Client: How does a nanobody grip a surface where acidic side chains, which are costly to pull from water, lie beside greasy ones? My target is the sulfurtransferase complex subunit TusD, from an unclassified gammaproteobacterium.

Target: MKISVVVQGSPYSQCCASALAYTEAALESGHEISRVFFHQDGVLVANHFSSPPQDEPDIGKMWSELAEKHELELVVCITSASRRGILDEAESNRNDSKSYNLAANFIVGGLGLLMDAVLESDRAITFGG

Starting nanobody: QVQLQESGGGLVQAGGSLRLSCAASGGTDSIYFIGWFRQAPGKEREFVAASQWGIGRAYYADSVRGRFTISRDNAKNTVYLEMNSLKPEDTAVYYCAAQLSAIPDTENEELYDFWGQGTQVTVSS

A model of the two together, with the target as the first chain:
């Protein structure tokens, strides 16, 4: 089964962790993930500057590791990311910012990438915030 | 500042194989895609392949799909282009390039910010 995953809740909420667990279980069960699309507060997962306390899981690192294992496409909404100060280095340079914070295993895209994934998928599931 | 160094070019017979390397250093945390382009004499530079930095998701030009494979050694910050079933048409200078934009338009040369010096691949008939 081909599945698209949409994550709207922040990494500080249970819904992002639930989306990660769902995505990992689906992949281990032999399902295909079209894309994981991070929208609204979900884009905060890609903030490379995030530094969780030692006794808490690093959800962003866990998403990155899952993506490396399965060549999973992690897409942050370009508008949601820009609004929340999540920038790649090229965008940081255009804004005359001194720093960038988009983690390396994430790409940026608009709702067109989500729509393409949904159209190709048997199911789309949203984890809200 | 990102620096890229290609190696592994050379002369090979048609049908043979060759492995190119692109070693990246200096600020590699800012790379989102690493790509291979090539330029044959008298022609414009063209896209060959790209890899998402870290996770290794690969993108290929139609002319090389099924013959070339891009891979990565994360410990060495090195990307490889394994070229199999080489044809005389593959003769070119091959360039490694780094994209600091996370936009997945990997064939667009304008999105690549740093380029290596190039390595010559010559395929004899």
């Amino acid at each position: 089964m081909k599945i698209s995953v949409v994550v709207q809740g922040s990494p500080y909420s249970q819904c992002c962790a639930s989306a990660l667990a769902y995505t990992e279980a689906a992949l281990e069960s032999g399902h295909e993930i079209s894309r994981v699309f991070f929208h609204q507060d979900g884009v905060l997962v890609a903030n490379h500057f995030s530094s969780p306390p030692q006794d808490e899981p690093d959800i962003g690192k866990m998403w990155s590791e899952l993506a490396e294992k399965h060549e999973l496409e992690l897409v942050v909404c370009i508008t949601s990311a820009s609004r929340r100060g999540i920038l790649d280095e090229a965008e940081s340079n255009r804004n005359d910012s001194k720093s960038y914070n988009l983690a390396a295993n994430f790409i940026v895209g608009g709702l067109g990438l989500l729509m393409d994934a949904v159209l190709e998928s048997d199911r789309a599931i949203t984890f809200g915030g | 500042q990102v620096q890229l160094q290609e190696s592994g070019g050379g002369l090979v017979q048609a049908g043979g194989s060759l492995r190119l390397s692109c070693a990246a250093s200096g600020g590699t945390d800012s790379i989102y895609f690493i790509g291979w382009f090539r330029q044959a004499p008298g022609k414009e530079r063209e896209f060959v392949a790209a890899s998402q930095w870290g996770i290794g998701r690969a993108y290929y030009a139609d002319s090389v799909r099924g013959r070339f494979t891009i891979s990565r050694d994360n410990a060495k910050n090195t990307v490889y282009l394994e070229m199999n079933s080489l044809k005389p048409e593959d003769t070119a200078v091959y360039y490694c390039a780094a994209q600091l934009s996370a936009i997945p338009d990997t064939e667009n040369e304008e999105l690549y910010d740093f380029w290596g010096q190039g390595t010559q691949v010559t395929v004899s008939s």

Consultant: It has to cover the greasy parts while finding partners for the polar groups it buries. All structures and binding effects here come from computation, not measurement. Numbering is sequential along each chain, rather than by an antibody scheme.

Client: Binder L100 in CDR3 lies against target E89 and forms a backbone hydrogen bond with A90. Would L to N at position 100 be a gain or a loss?

Consultant: A predicted gain, so this variant becomes the incumbent, the best so far. Asparagine keeps those contacts and also packs against target A90. A polar side chain may suit this acidic spot, though the contacts hardly explain the gain.

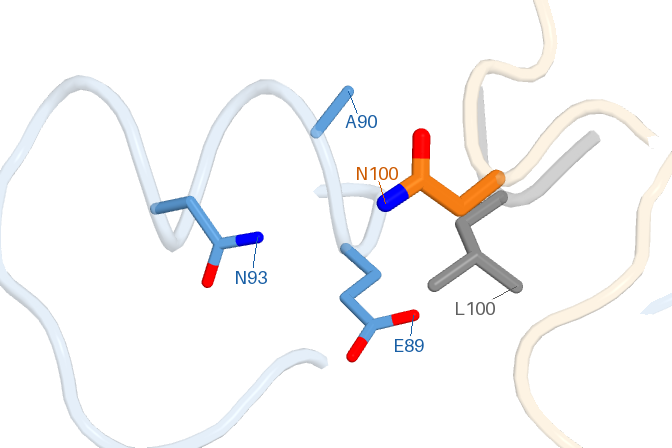
L to N at position 100 near target E89, A90 and N93, with the old side chain gray, the new one orange and target residues blue. Throughout, dashed lines are the polar contacts of just the one model drawn; some don't hold up in repeat predictions, and the text doesn't count them.

Client: Binder G54 in CDR2 grazes target E68 and N105. Should I expect G to S at position 54 to leave binding intact, or change it?

Consultant: Expect a change, much for the worse, with no reliable bound pose. The loop may need glycine's flexibility or small size.

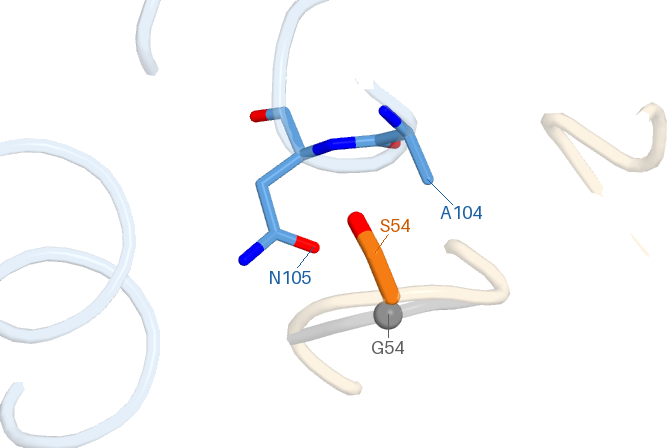
G to S at position 54, overlaid on the incumbent's pose near target A104 and N105.

Client: Take G to V at position 54, I to P at 55, S to Y at 101 and I to Y at 103. Binder I55 rests on target A67, E68, E71 and N105, and I103 on V108; the other two make only glancing contact. Identify the impact.

Consultant: Predicted binding strength falls sharply, and the pose becomes uncertain. Losing glycine again is suspect, but no single substitution can be blamed.

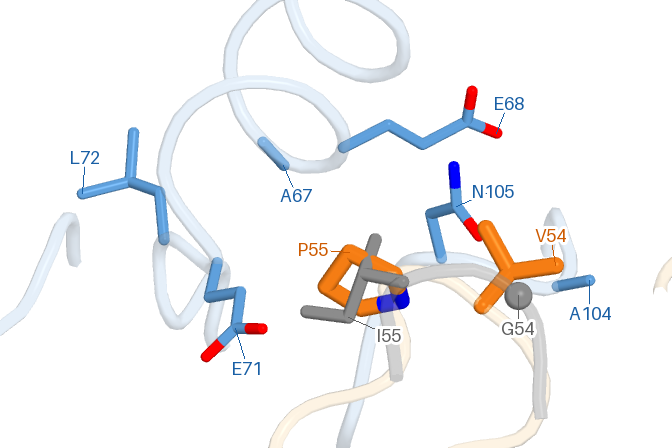
G to V at position 54 and I to P at 55, overlaid on the incumbent's pose near target A67, E68, E71 and N105.

Client: Binder R57 in CDR2 hydrogen-bonds to target E71's backbone and touches E73. Does R to W at position 57 make a weaker or stronger partner?

Consultant: Much weaker, it is predicted, without a convincing pose. A rigid, neutral ring probably cannot replace a flexible, positive hydrogen-bond donor among glutamates.

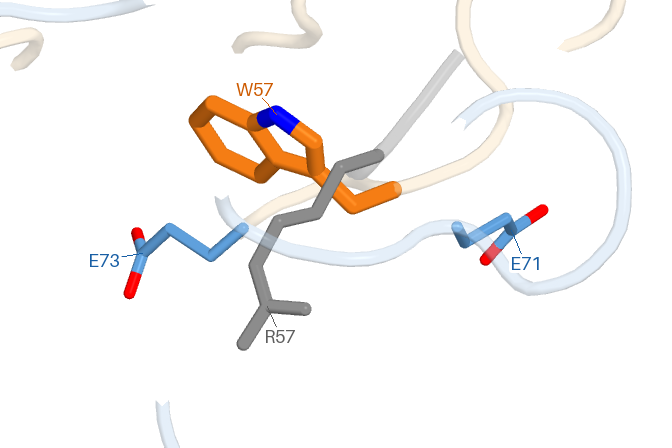
R to W at position 57, overlaid on the incumbent's pose near target E71 and E73.

Client: Binder Y32 in CDR1 covers target D88, L102 and A104, and hydrogen-bonds to L102's backbone. Tighter or looser after Y to V at position 32?

Consultant: Far looser in the model, which finds no trustworthy pose. Valine is probably too short to fill the ring's place.

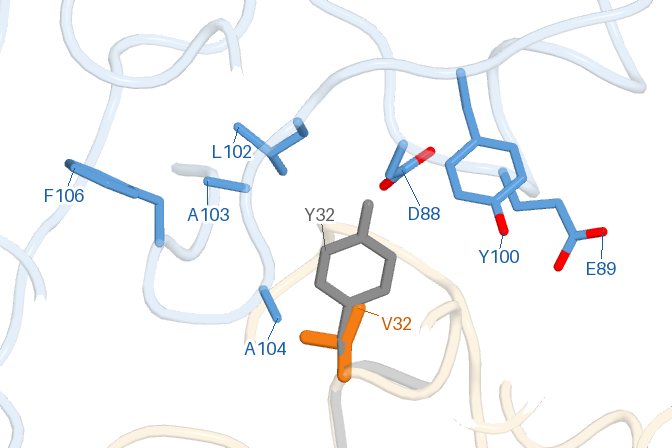
Y to V at position 32, overlaid on the incumbent's pose near target D88, L102 and A104.

Client: Next door, binder F33 sits on target I107. Is F to W at position 33 a gain or a loss?

Consultant: A large predicted loss, with no dependable pose. The bigger ring may not fit.

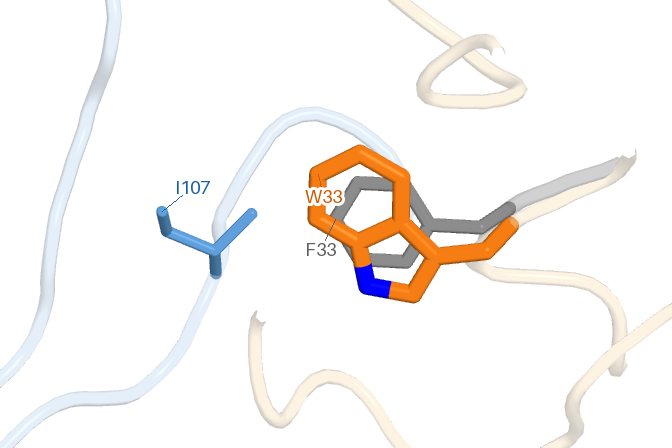
F to W at position 33 beside target I107.

Client: Back to the tyrosine on target D88 and L102. Would Y to R at position 32 leave binding intact?

Consultant: No, predicted binding is far worse and the pose is unresolved. Arginine could pair with target D88, but a ring against L102 seems to matter more.

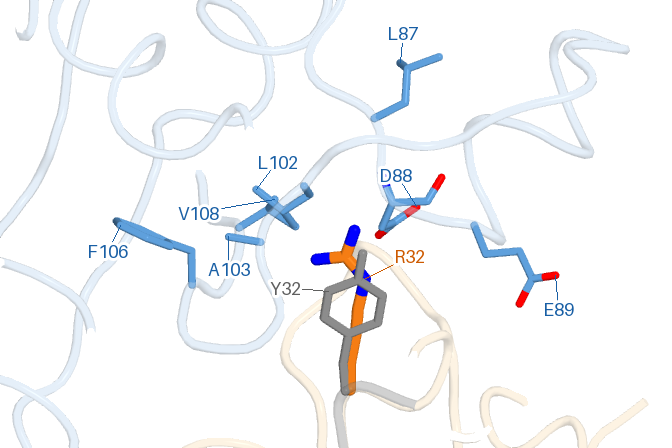
Y to R at position 32, overlaid on the incumbent's pose near target D88, E89 and L102.

Client: Binder P104 in CDR3 leans on target I107. What is the impact of P to R at position 104?

Consultant: Computed binding strength increases, giving a new incumbent. Arginine forms a salt bridge with target E73 and packs along I107 and L113. Its backbone, no longer constrained by proline, hydrogen-bonds to target V108, while binder Y59 gains a hydrogen bond to E73. Together these apparently outweigh the like charge of target R35 nearby and some lost CDR1 contacts.

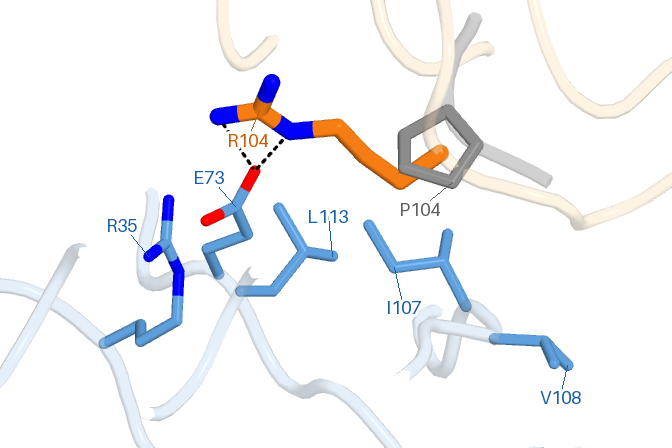
P to R at position 104 among target R35, E73, I107, V108 and L113.

Client: Binder Y59 in CDR2 now touches and hydrogen-bonds to target E73. Weaker or stronger with Y to W at position 59?

Consultant: Weaker, by prediction. Tryptophan still touches E73 but loses the hydrogen bond. Binder R57 gains a salt bridge there, which seemingly cannot make up for the hydroxyl.

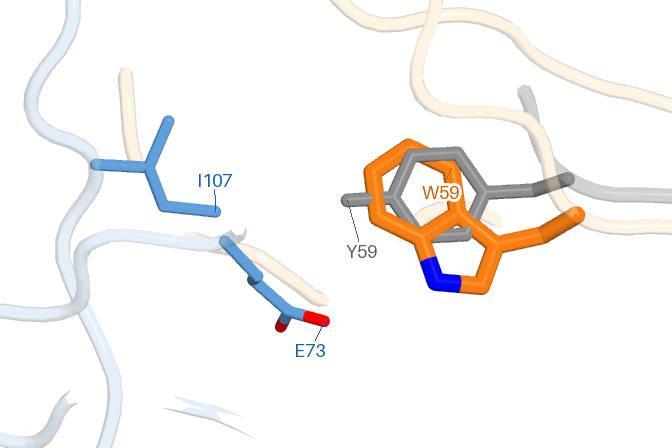
Y to W at position 59 near target E73 and I107.

Client: Binder R104 pairs with target E73 but lies near R35. Tighter or looser after R to I at position 104?

Consultant: Looser, as modelled. Isoleucine keeps the packing on target I107 and L113 and the backbone bond to V108. That suggests the salt bridge is worth more than relief from R35.

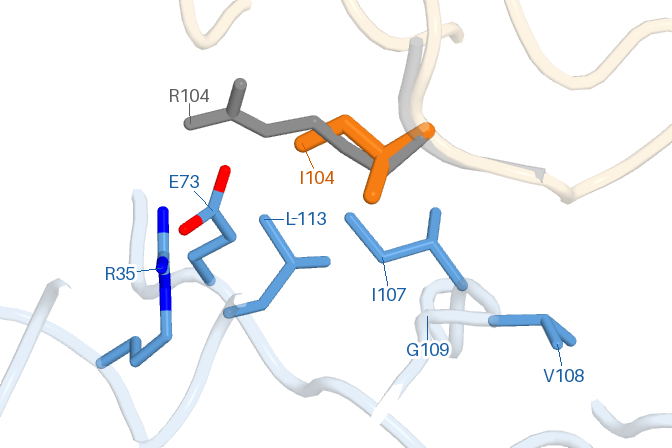
R to I at position 104 among target R35, E73, I107 and L113.

Client: Consider D to L at position 29, S to Y at 30, Y to E at 32 and I to L at 55. These binder residues respectively brush target Y100, hydrogen-bond to E89, cover D88 and L102, and rest on the patch around A67. Gain or loss?

Consultant: A heavy predicted loss, with no credible pose. Trading the ring for an acid near target D88 is a plausible cause, though it is not isolated.

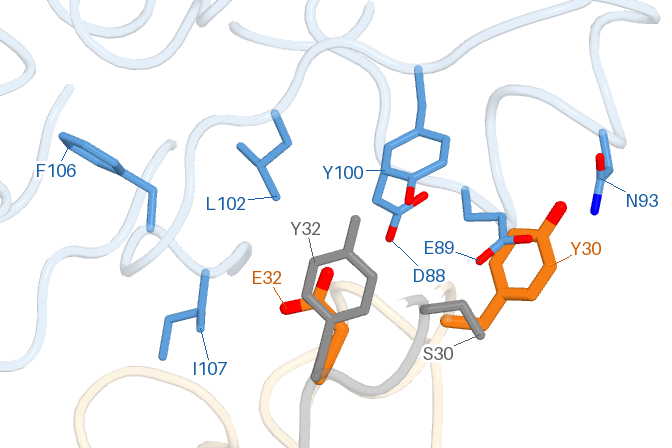
S to Y at position 30 and Y to E at 32, overlaid on the incumbent's pose near target D88, E89, Y100 and L102.

Client: Now S to V at position 30, I to V at 55, Y to E at 59 and I to V at 103. The old residues meet target E89, the A67 patch, E73 and I78, respectively. Intact or changed?

Consultant: Changed for the worse, in the prediction. The valines all touch the target, but binder E59 makes no lasting contact. Repulsion from target E73 may contribute, though the four effects cannot be separated.

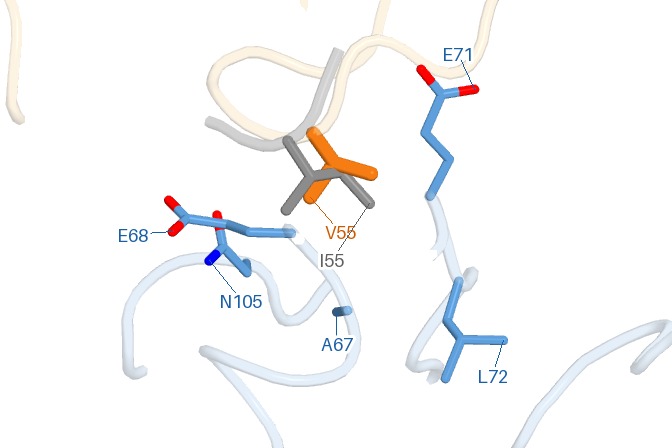
I to V at position 55, one of this variant's substitutions, near target A67, E68, E71 and N105.

Client: Binder I55 contacts target A67, E68, E71 and N105. Identify the impact of I to V at position 55 alone.

Consultant: Predicted binding strength increases, and this becomes the incumbent. Valine keeps all of those but E68, so the shorter branch may fit more comfortably. The previous variant evidently suffered from its other substitutions.

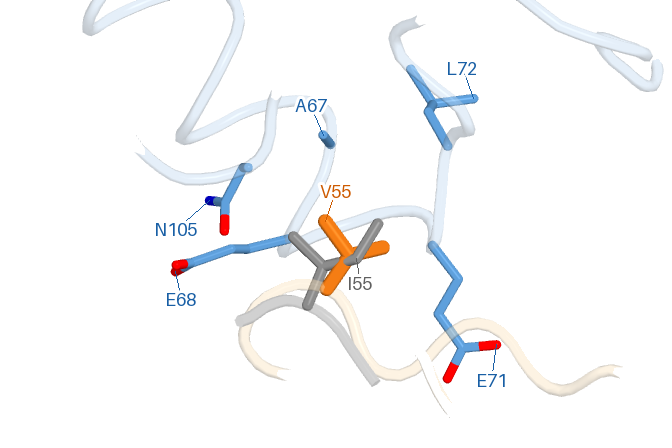
I to V at position 55 near target A67, E68, E71 and N105.

Client: In this incumbent, binder I103 only skims target D88 and V108. Is the variant with I to S at position 103 weaker or stronger?

Consultant: Much weaker, the prediction says. Serine skims the same residues, so the contacts explain little. Hydrophobic bulk may shield the interface or support CDR3.

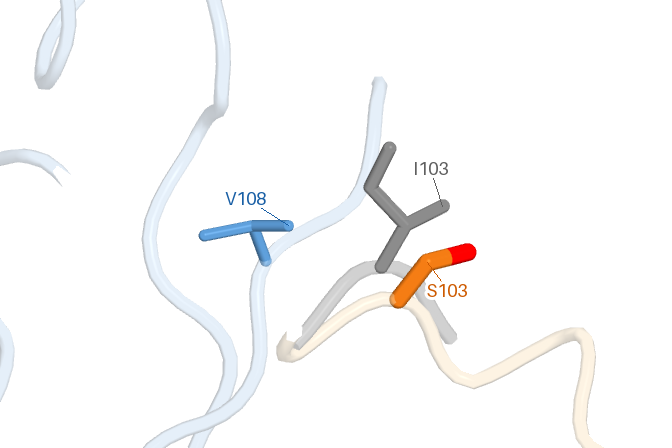
I to S at position 103 beside target V108.

Client: Binder N100 now only brushes target A90. Tighter or looser after N to L at position 100?

Consultant: Neither, really, by prediction, so the incumbent stays. Leucine makes no persistent contact. Asparagine's earlier advantage apparently depended on the surrounding design.

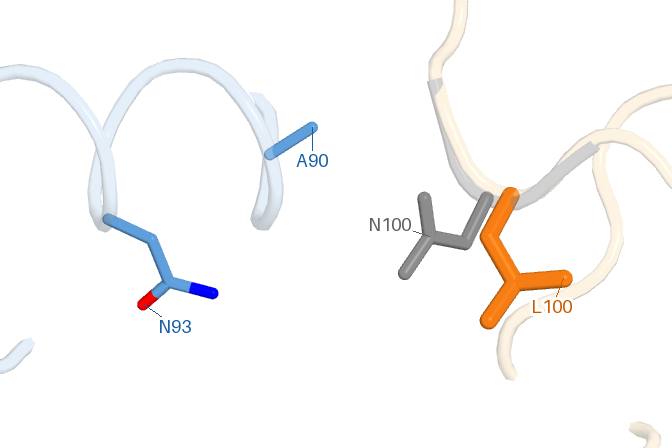
N to L at position 100 near target A90 and N93.

Client: Binder Q52 in CDR2 hydrogen-bonds to target N105's backbone and packs against I107. Gain or loss from Q to D at position 52?

Consultant: A predicted loss. Aspartate loses the bond and hardly reaches target I107, probably because it is shorter and cannot donate a hydrogen bond.

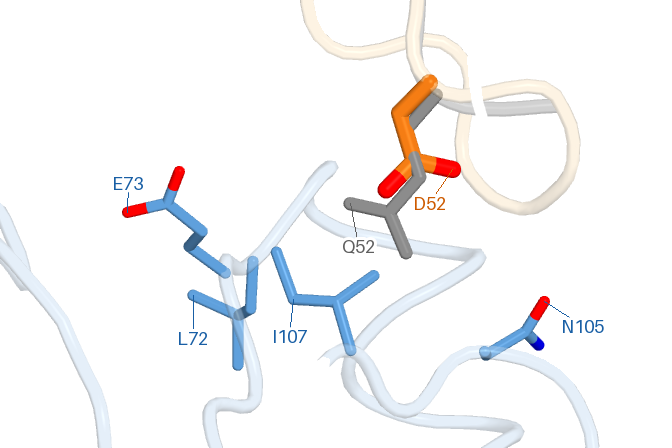
Q to D at position 52 near target E73, N105 and I107.

Client: Take Y to F at position 32, N to L at 100, A to S at 102 and I to Y at 103. Binder Y32 now hydrogen-bonds to target E89's backbone, A102 packs against and bonds to D88 and V108, and N100 and I103 scarcely touch. Should I expect a change?

Consultant: Expect a change for the better, making this the incumbent. Binder F32 rests on target L102, S102 adds a side-chain hydrogen bond to D88, and Y103 spreads over I78, V108 and G109. L100 still has no steady contact. The extra bond and broader packing could explain the gain, but no substitution earns credit alone.

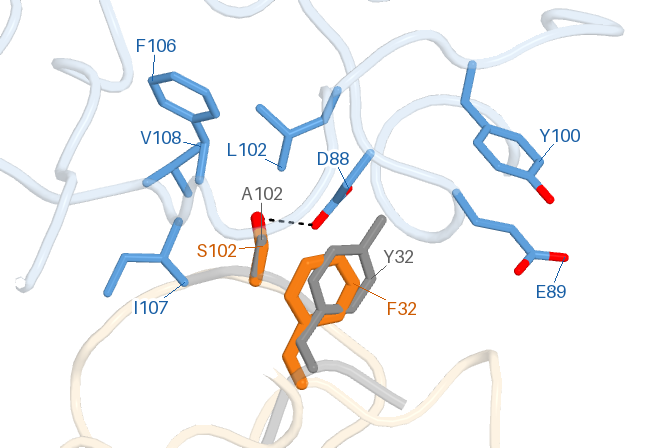
Y to F at position 32 and A to S at 102 near target D88, L102 and V108.

Client: Which design is best overall?

Consultant: That last variant, predicted to bind far better than the start, with moderate confidence in its interface. It carries F32, V55, S102, Y103 and R104, with position 100 back to leucine.

Final nanobody: QVQLQESGGGLVQAGGSLRLSCAASGGTDSIFFIGWFRQAPGKEREFVAASQWGVGRAYYADSVRGRFTISRDNAKNTVYLEMNSLKPEDTAVYYCAAQLSSYRDTENEELYDFWGQGTQVTVSS

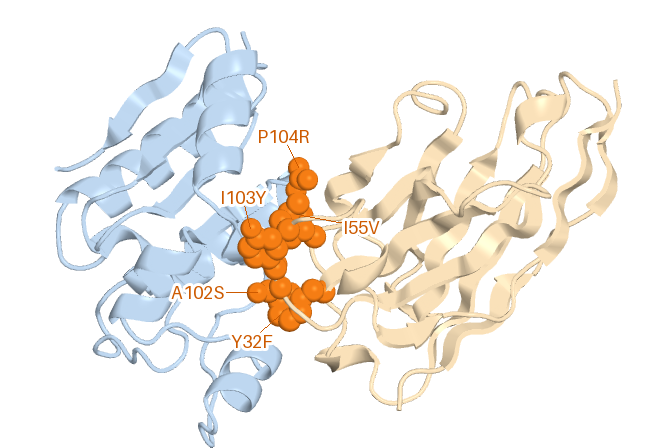
The final complex, with the target pale blue, the binder pale orange and side chains that differ from the start as orange spheres.

Client: So what does this target want?

Consultant: The predictions favor CDR3 backbone bonds from binder positions 102 and 104 to target V108, with hydrophobic bulk at 103. Target E73 is best met by binder R104 and Y59, and exposed target backbone by the donors Q52 and R57. Serine at binder position 102 appears compatible with target D88.

They also favor an aromatic ring at binder position 32 against target L102, phenylalanine at 33 against I107, glycine at 54 and a compact valine at 55. Avoid tryptophan at 33, 57 or 59, serine at 54 or 103, valine or arginine at 32, and new acidic side chains facing this already acidic site.